Designing a minibinder against a bacterial methyltransferase domain, mutant by mutant

The target was a methyltransferase domain-containing protein from Bacteria, a type of enzyme that transfers methyl groups. The binder was a 70-residue minibinder. Nothing here was tested at the bench: the structures were computed, and each effect was called from how a prediction model scored the interface.

Target: MKALDRFIQQWRMRQAMRFIPAGTRVIDIGAHEGELFQALGDRLIRGFGIEPLRKTVLDAPKFTIIPGFFPAARPAEGGWDAVTMLAVLEHVPTKEQQALATACHELLKPGGRVIITVPAKTVDHILAVLRFLRLIDGMSLEEHYGFEPADTERIFAAPRFRLLHRSRFQGGLNHLFVFERTG

Starting design: MLEFFKDPEGQKLNYEFEEALIALDVDGKDYKEKEKKAYRAFREATRKKFGYSEEEMRELDFMHGMEDLQ

Backbone model:
Amino acid sequence: MKALDRFIQQWRMRQAMRFIPAGTRVIDIGAHEGELFQALGDRLIRGFGIEPLRKTVLDAPKFTIIPGFFPAARPAEGGWDAVTMLAVLEHVPTKEQQALATACHELLKPGGRVIITVPAKTVDHILAVLRFLRLIDGMSLEEHYGFEPADTERIFAAPRFRLLHRSRFQGGLNHLFVFERTG
Amino acid sequence: MLEFFKDPEGQKLNYEFEEALIALDVDGKDYKEKEKKAYRAFREATRKKFGYSEEEMRELDFMHGMEDLQ
Repeated sequence: MKALDRFIQQWRMRQAMRFIPAGTRVIDIGAHEGELFQALGDRLIRGFGIEPLRKTVLDAPKFTIIPGFFPAARPAEGGWDAVTMLAVLEHVPTKEQQALATACHELLKPGGRVIITVPAKTVDHILAVLRFLRLIDGMSLEEHYGFEPADTERIFAAPRFRLLHRSRFQGGLNHLFVFERTG
Repeated sequence: MLEFFKDPEGQKLNYEFEEALIALDVDGKDYKEKEKKAYRAFREATRKKFGYSEEEMRELDFMHGMEDLQ
């Protein structure tokens, strides 16, 4: 992973970490190699990752990552404290979005959180700044054109979820959403 | 402003700001006030370290989603 791509990934993870208290059990959708679980370190009790690009299970002392697509691939037990989707939701087809929200609700304890980052729609001046700097090696923003960040609130809607936090970061290129499972 | 994020001193300041936010209780009644206070401290430390103009500081605010902080 190029240095700039790693920096951007770390920024997303650290935004999510603001909402993951110590002593939590975390599901990470799109877990890659478990970078979020490693960054959480001693704050993590147990991690469960789902990663479509994996071919085999990754077992580590505090976390497991399985191949597959959420929600078909998922842990058997519920009662999780947090589900993270960092740069994931924008790739989920519209017809599958409600099943994804339902699975999050089933897996979380009441009061558990869904923590989401999604890219902004392309904004010419923001992309121009990043492209002008000649440092966007391998980073692509075009793949995010179809997803409206505001649709995140429609997917994780009341009464099953309550919006706890919404913000922008990376110069408006990314949005952070945090929802709480109600009931 | 990308140069700030590549500079080791900028990375240190940004990391310290992120750690201050991670330490906050997001369920606290004063979370938004404490978030702003942490950002303002980070902003002032950055201005002193780098000598940035007000225009450059507003770019930093924009990069962090803090353009409404004033």

The starting design was modelled as three helices joined by loops. Its first loop placed L2 against the target's L135, and F5 against the target's F7 and W11. Helix 1 carried most of the contact. There Y15, E18 and E19 met the target's R14, the two glutamates through salt bridges, while L21 and I22 lay along R18, with I22 also on M17. In the next loop, V26 touched the target's F19 and D27 paired with R113. From helix 2, Y31 hydrogen-bonded to R18 and E35 formed a salt bridge with it. In helix 3, F62 and M63 covered G171, and M63 also reached W11. E67, beyond that helix, paired with R168. The binder therefore faced a surface of two characters, greasy aromatics and positively charged arginines. This design was the first running best.

1. The first mutant carried a single change, N14H in helix 1, and its predicted binding was improved. N14 had made no lasting contact with the target. H14 lay against the target's F7 and W11, and nearby Q11 and H64 also picked up contacts, with F7 and W11 respectively. A likely reason is that histidine's aromatic ring suits two aromatic neighbors better than a small polar amide does. H14 was carried forward.

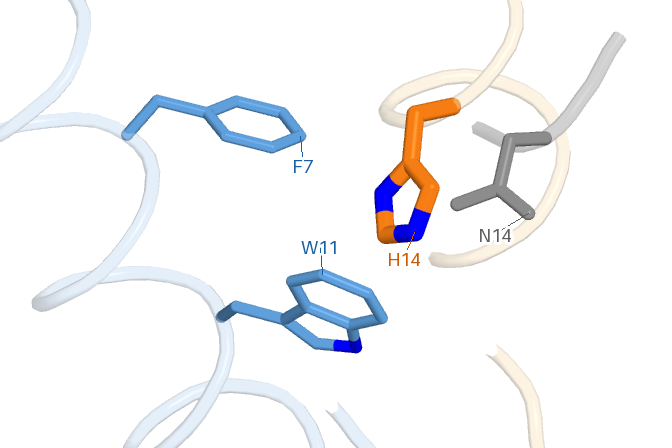
Close-up of N14H with the target's F7 and W11; the old side chain is gray, the new one orange and the target's residues blue. Each close-up shows one of several predicted models, with close polar atoms joined by dashes; only those that persist from model to model count as bonds in the text.

2. Next came three helix 1 changes together, Y15N, E18M and A23E, and the mutant ranked higher than the running best. N15 kept its place on the target's R14 and added a hydrogen bond to it. M18 gave up a salt bridge with R14 but spread over R14, Q15 and R18. E23, where alanine had touched nothing, paired with R43. That new pairing of opposite charges may have helped, though the three effects cannot be separated. All three were kept.

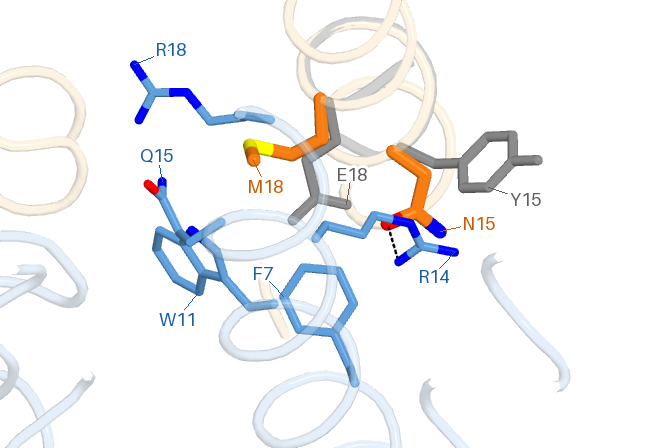
Close-up of E18M and Y15N, with the target's F7, W11, R14, Q15 and R18.

3. This mutant combined M1P, L2F, M18P and D27S, and it was predicted to bind much more weakly. P18 kept only the target's R18 from the three residues M18 had covered. S27 lost the salt bridge with R113, and I22 lost R14 and M17. F2 did settle on L135, and P1, like M1, touched nothing. Proline's shorter reach at position 18 may be part of the story. The running best stood.

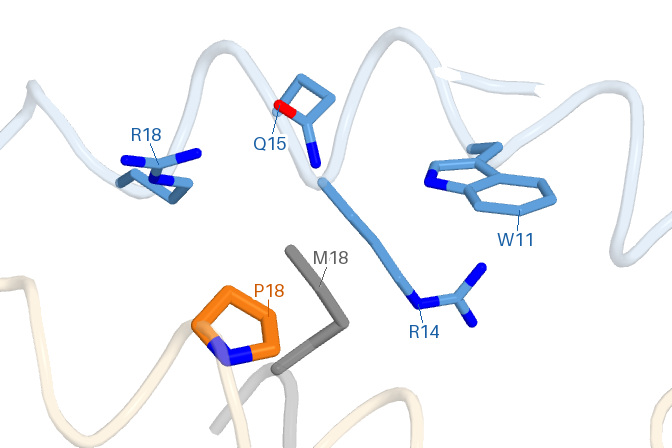
Close-up of M18P, with the target's W11, R14, Q15 and R18.

4. Three changes in the first loop, E3N, F5S and K6W, gave a mutant that ranked lower. W6 stayed on the target's L4 and L135 and gained a side-chain hydrogen bond to the backbone of L135. S5, however, held only F7, where F5 had also covered W11 and L135. Position 3 made no contact either way. Serine is small and polar, which probably cost greasy contact. None of the three was kept.

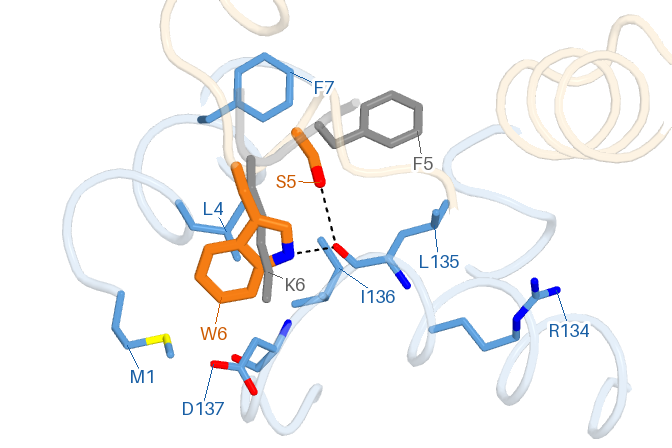
Close-up of K6W and F5S, with the target's M1, L4, F7, R134, L135, I136 and D137.

5. With M1Y, L2R and Q11Y, the mutant was expected to have sharply reduced affinity. Y11 touched the target's F7 just as Q11 had. Y1 made no contact, as before, and R2 lost only the slight touch L2 had on L135. Such small differences do not explain so large a drop. The running best was unchanged.

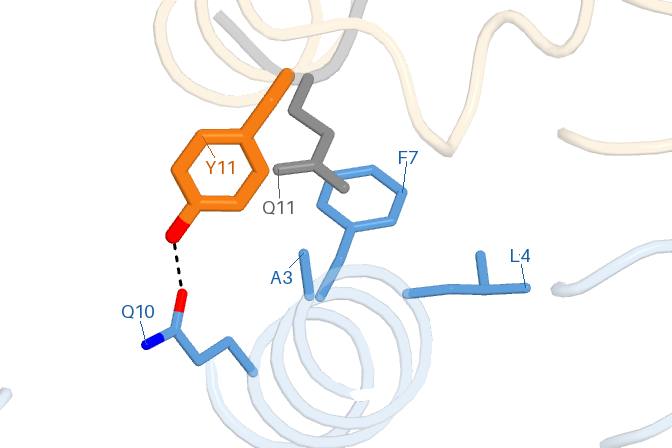
Close-up of Q11Y, with the target's A3, L4, F7 and Q10.

6. Q11N, V26A, E59A and H64L were changed together, and predicted binding was greatly reduced. N11 lost the target's F7, perhaps because asparagine is shorter than glutamine. A26 still met F19 and L64 still met W11, while position 59 was idle before and after. Elsewhere, N15 lost its packing against R14 and M63 lost Q170. These changes were dropped.

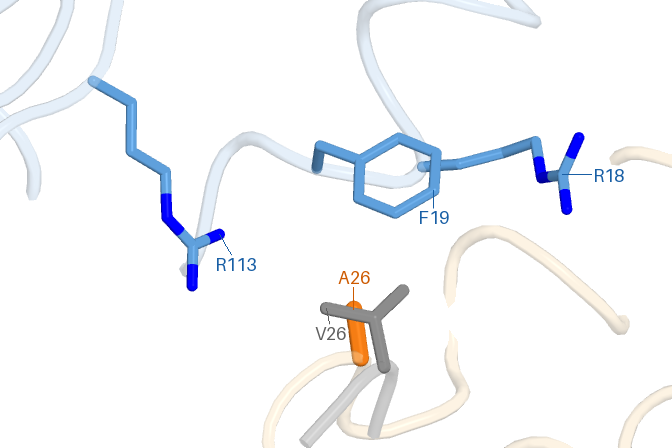
Close-up of V26A, with the target's R18, F19 and R113.

7. The next mutant held K6R, V26I, D27E and Y31D, and it ranked far lower. In the running best, these positions had supplied contacts with the target's L4 and L135, with F19, a salt bridge with R113 and a hydrogen bond to R18. The model could not place the mutant reliably, so there were no new contacts to compare. Two of the swaps, K6R and D27E, even preserved charge, and the cause stayed open. The running best held.

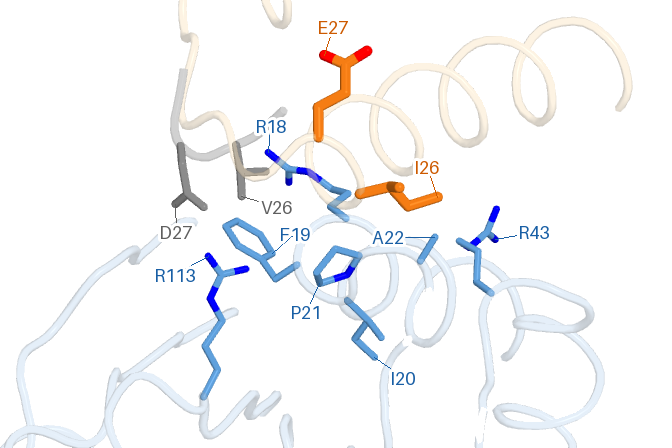
Close-up of V26I and D27E, the variant laid onto the earlier design's pose, with the target's R18, F19, I20, P21, A22, R43 and R113.

8. L21E was tested alone, and that one change was predicted to make binding far weaker. On paper it looked sensible, since E21 stayed against the target's R18 and formed a salt bridge with it. But the neighboring M18 lost both Q15 and R18. Perhaps a charged side chain was a poorer companion than leucine in this greasy stretch, and the new salt bridge did not make up for it. L21 stayed.

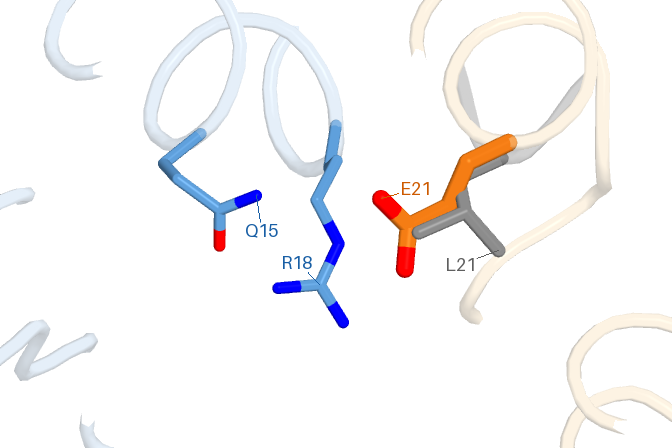
Close-up of L21E, with the target's Q15 and R18.

9. L2N, F5M, L21A and H64S went in together, and the mutant was expected to lose a great deal of affinity. The residues replaced had touched the target's L135, F7, W11 and R18. No trustworthy placement came out, so their replacements' contacts are unknown. All four new side chains lack an aromatic ring or are smaller than what they replaced, which may have thinned the greasy contact. The running best remained.

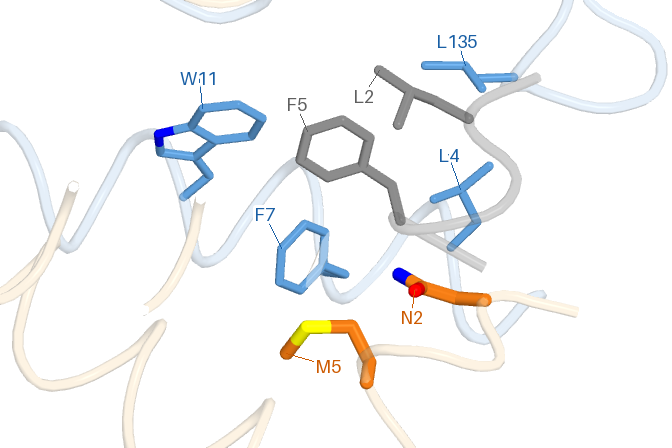
Close-up of F5M and L2N, the variant laid onto the earlier design's pose, with the target's L4, F7, W11 and L135.

10. E19D, V26P, D27F and E59S made up this mutant, and it was predicted to bind more tightly. F27 gave up D27's salt bridge with the target's R113 and lay against F19 and L164 instead. D19 formed a salt bridge with R14, which E19 had only grazed, and P26 kept F19. There were losses too: L21's contact and E35's salt bridge with R18, and a backbone hydrogen bond from M63 to Q170. A large aromatic ring beside F19 and L164 is a plausible gain, but no change was isolated. All four were carried forward.

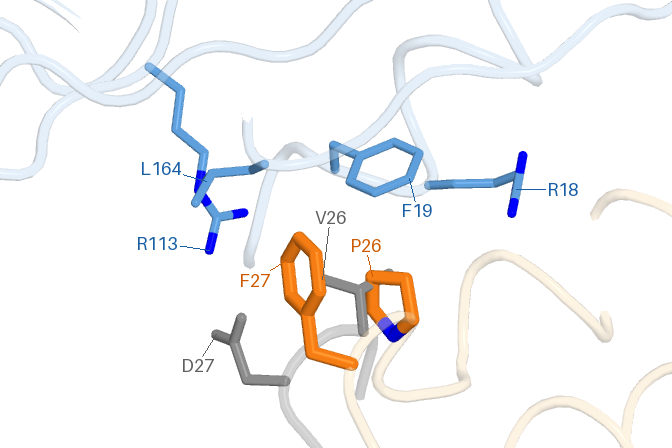
Close-up of D27F and V26P, with the target's R18, F19, R113 and L164.

11. H14R, N15H, D19Y and F62L followed, and predicted binding was strongly reduced. Before the changes, H14 sat on the target's F7 and W11, N15 and D19 engaged R14, and F62 covered G171. The model gave no dependable arrangement afterwards. Losing D19's negative charge while adding a positive one at R14's end of the surface may have hurt. The running best stood.

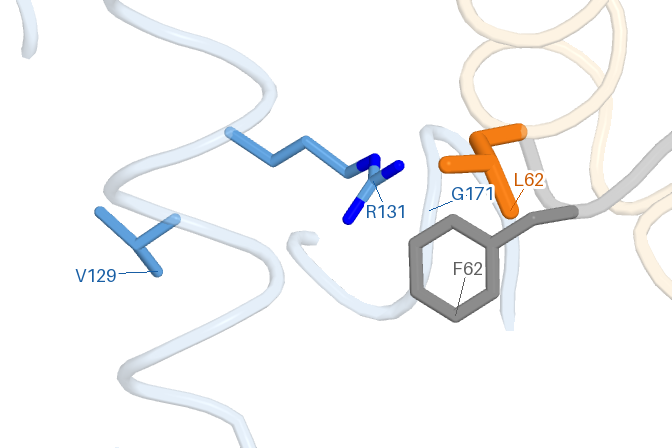
Close-up of F62L, with the target's V129, R131 and G171.

12. The mutant with F5Y, Q11H, D19E and I22V ranked higher than the running best. E19 paired with both R14 and R43 of the target, where D19 had reached only R14; glutamate's extra length is a likely reason. H11 added A3 to F7. V22 exchanged R14 for R43 while holding M17 and R18. Y5 kept F7 but lost W11, which M18 now touched. The four changes were adopted as a set, without separate credit.

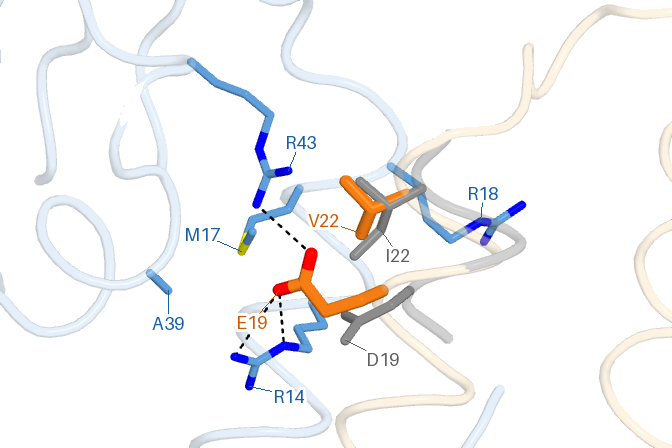
Close-up of I22V and D19E, with the target's R14, M17, R18, A39 and R43.

13. Y5W, E19W and L21Y were combined, and the mutant was predicted to bind far more weakly. W5 reached more of the target, adding A3, L4 and I136 to F7, and Y21 gained a hydrogen bond to R18. W19, though, lost the salt bridges with R14 and R43 and met M17 instead. Extra aromatic surface may not have repaid that lost charge pairing. None of these changes was kept.

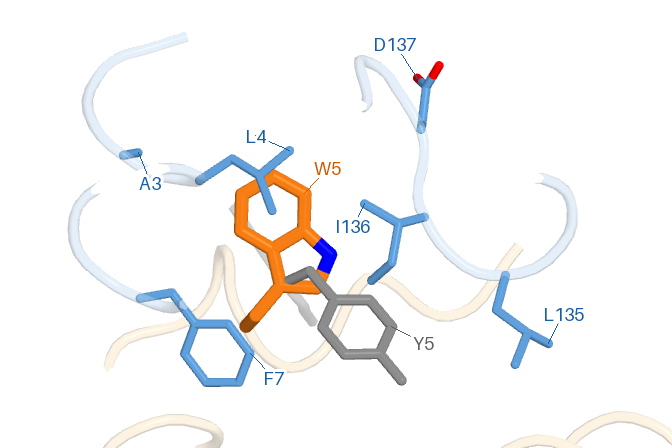
Close-up of Y5W, with the target's A3, L4, F7, L135, I136 and D137.

14. M1W, L2F and K6R reworked the first loop, and the mutant was expected to have reduced affinity. W1 covered the target's R134 and L135 but lost M1's backbone hydrogen bond to R134. F2, where L2 had been idle, covered R134, L135, I136 and D137, while R6 had only marginal contact. V22 lost R43. Contact grew overall, so the contacts do not account for the lower rank. The running best was retained.

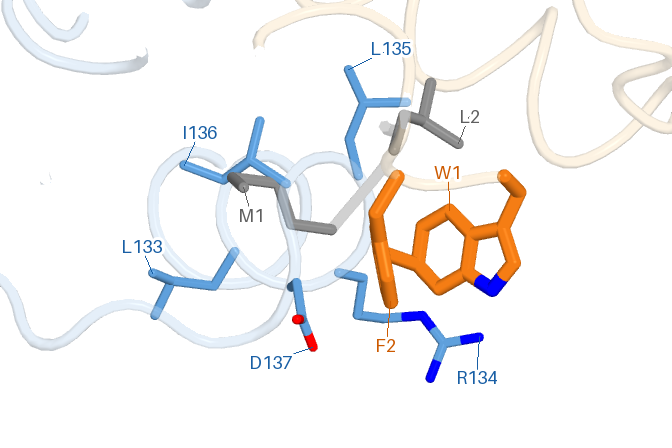
Close-up of M1W and L2F, the old binder laid onto the new pose, with the target's L133, R134, L135, I136 and D137.

15. Three arginines were introduced, Y5R, E19R and F27R, and predicted binding fell heavily. They replaced a tyrosine on the target's F7, a glutamate paired with R14 and R43, and a phenylalanine on F19 and L164. No reliable pose emerged. At position 19, at least, a positive charge facing two target arginines would be expected to repel. The changes were discarded.

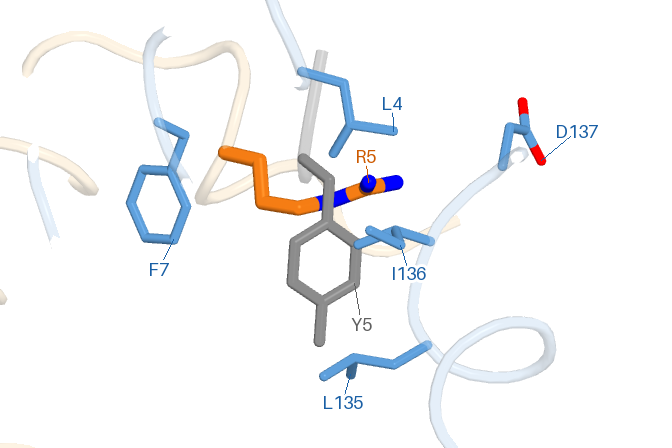
Close-up of Y5R, with the target's L4, F7, L135, I136 and D137.

16. L21K, V22P and E23N altered three neighbors in helix 1, and the mutant ranked far lower. L21 had rested on the target's R18, V22 on M17, R18 and R43, and E23 had paired with R43. The new placement was too uncertain to read. K21 would bring positive charge to R18, and N23 would remove the negative charge facing R43, so poorer charge matching may have contributed. The running best was left as it was.

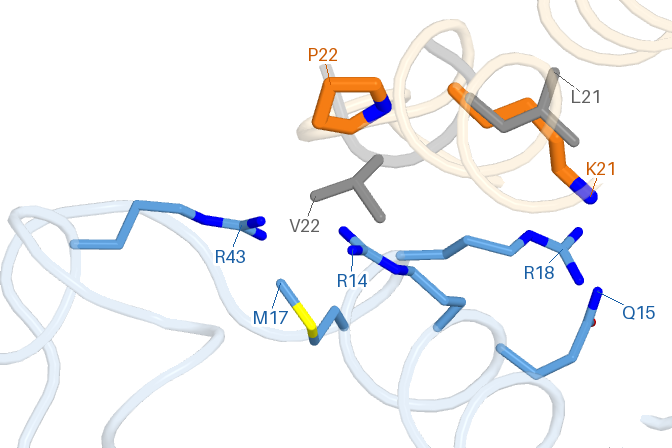
Close-up of V22P and L21K, with the target's R14, Q15, M17, R18 and R43.

17. H11N, E19V, F27I and Y31A were changed together, and affinity was expected to drop severely. V19 and A31 touched nothing, ending the salt bridges with the target's R14 and R43 and the hydrogen bond to R18. N11 lost A3, while I27 kept both F19 and L164. E35 regained its salt bridge with R18, evidently not enough to compensate. Valine cannot pair with arginines by charge, which may explain part of the fall.

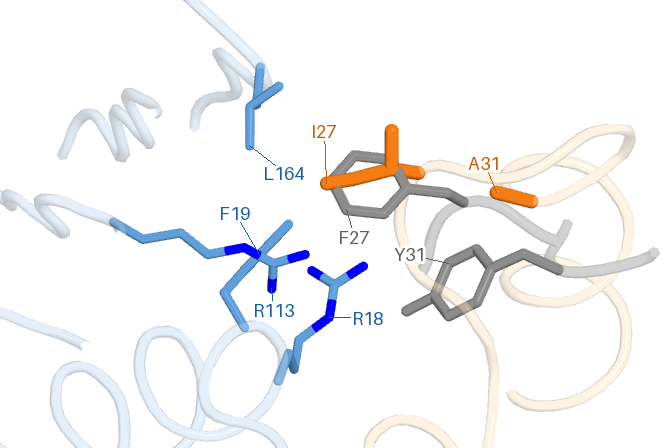
Close-up of F27I and Y31A, with the target's R18, F19, R113 and L164.

The overall best was the mutant from paragraph 12, predicted to bind far more tightly than the starting design.

Best design: MLEFYKDPEGHKLHNEFMEALVELDPFGKDYKEKEKKAYRAFREATRKKFGYSEEEMRSLDFMHGMEDLQ

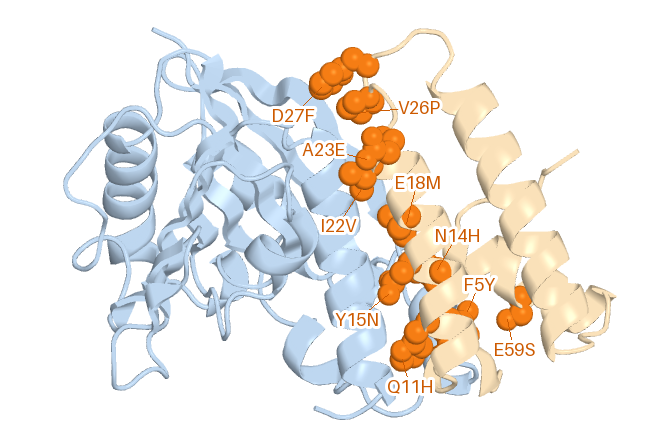
The whole final complex, with the target in pale blue, the binder in pale orange, and side chains that differ from the start as orange spheres.

So what did this target want from a binder? The predictions favored matching its two characters, position by position. Toward the target's F7 and W11, they favored an aromatic side chain at 14, where histidine alone brought a gain. At 5, phenylalanine and tyrosine both appeared in running bests, while serine, methionine, tryptophan and arginine came only in losing sets. Histidine at 11 belonged to a winning set.

Toward the arginines, an acid at 19 was the steadiest theme: aspartate and glutamate both served, and tyrosine, tryptophan, arginine and valine all fell in losing sets. Glutamate at 23, facing R43, fit the same pattern, as did tyrosine at 31, facing R18. Yet charge was not welcome everywhere. Leucine at 21 was best left alone, since glutamate there failed by itself despite its salt bridge. Methionine at 18 and isoleucine or valine at 22 also suited the greasy side of helix 1, and proline at either place appeared only in losing sets.

Toward F19 and L164, phenylalanine at 27 was favored, with proline at 26 beside it. Changes at 1, 2 and 6 never came with a gain, even when they added contact. Most of these lessons rest on changes made together, so they are leads to test one at a time, and whether any of these designs really binds remains unknown.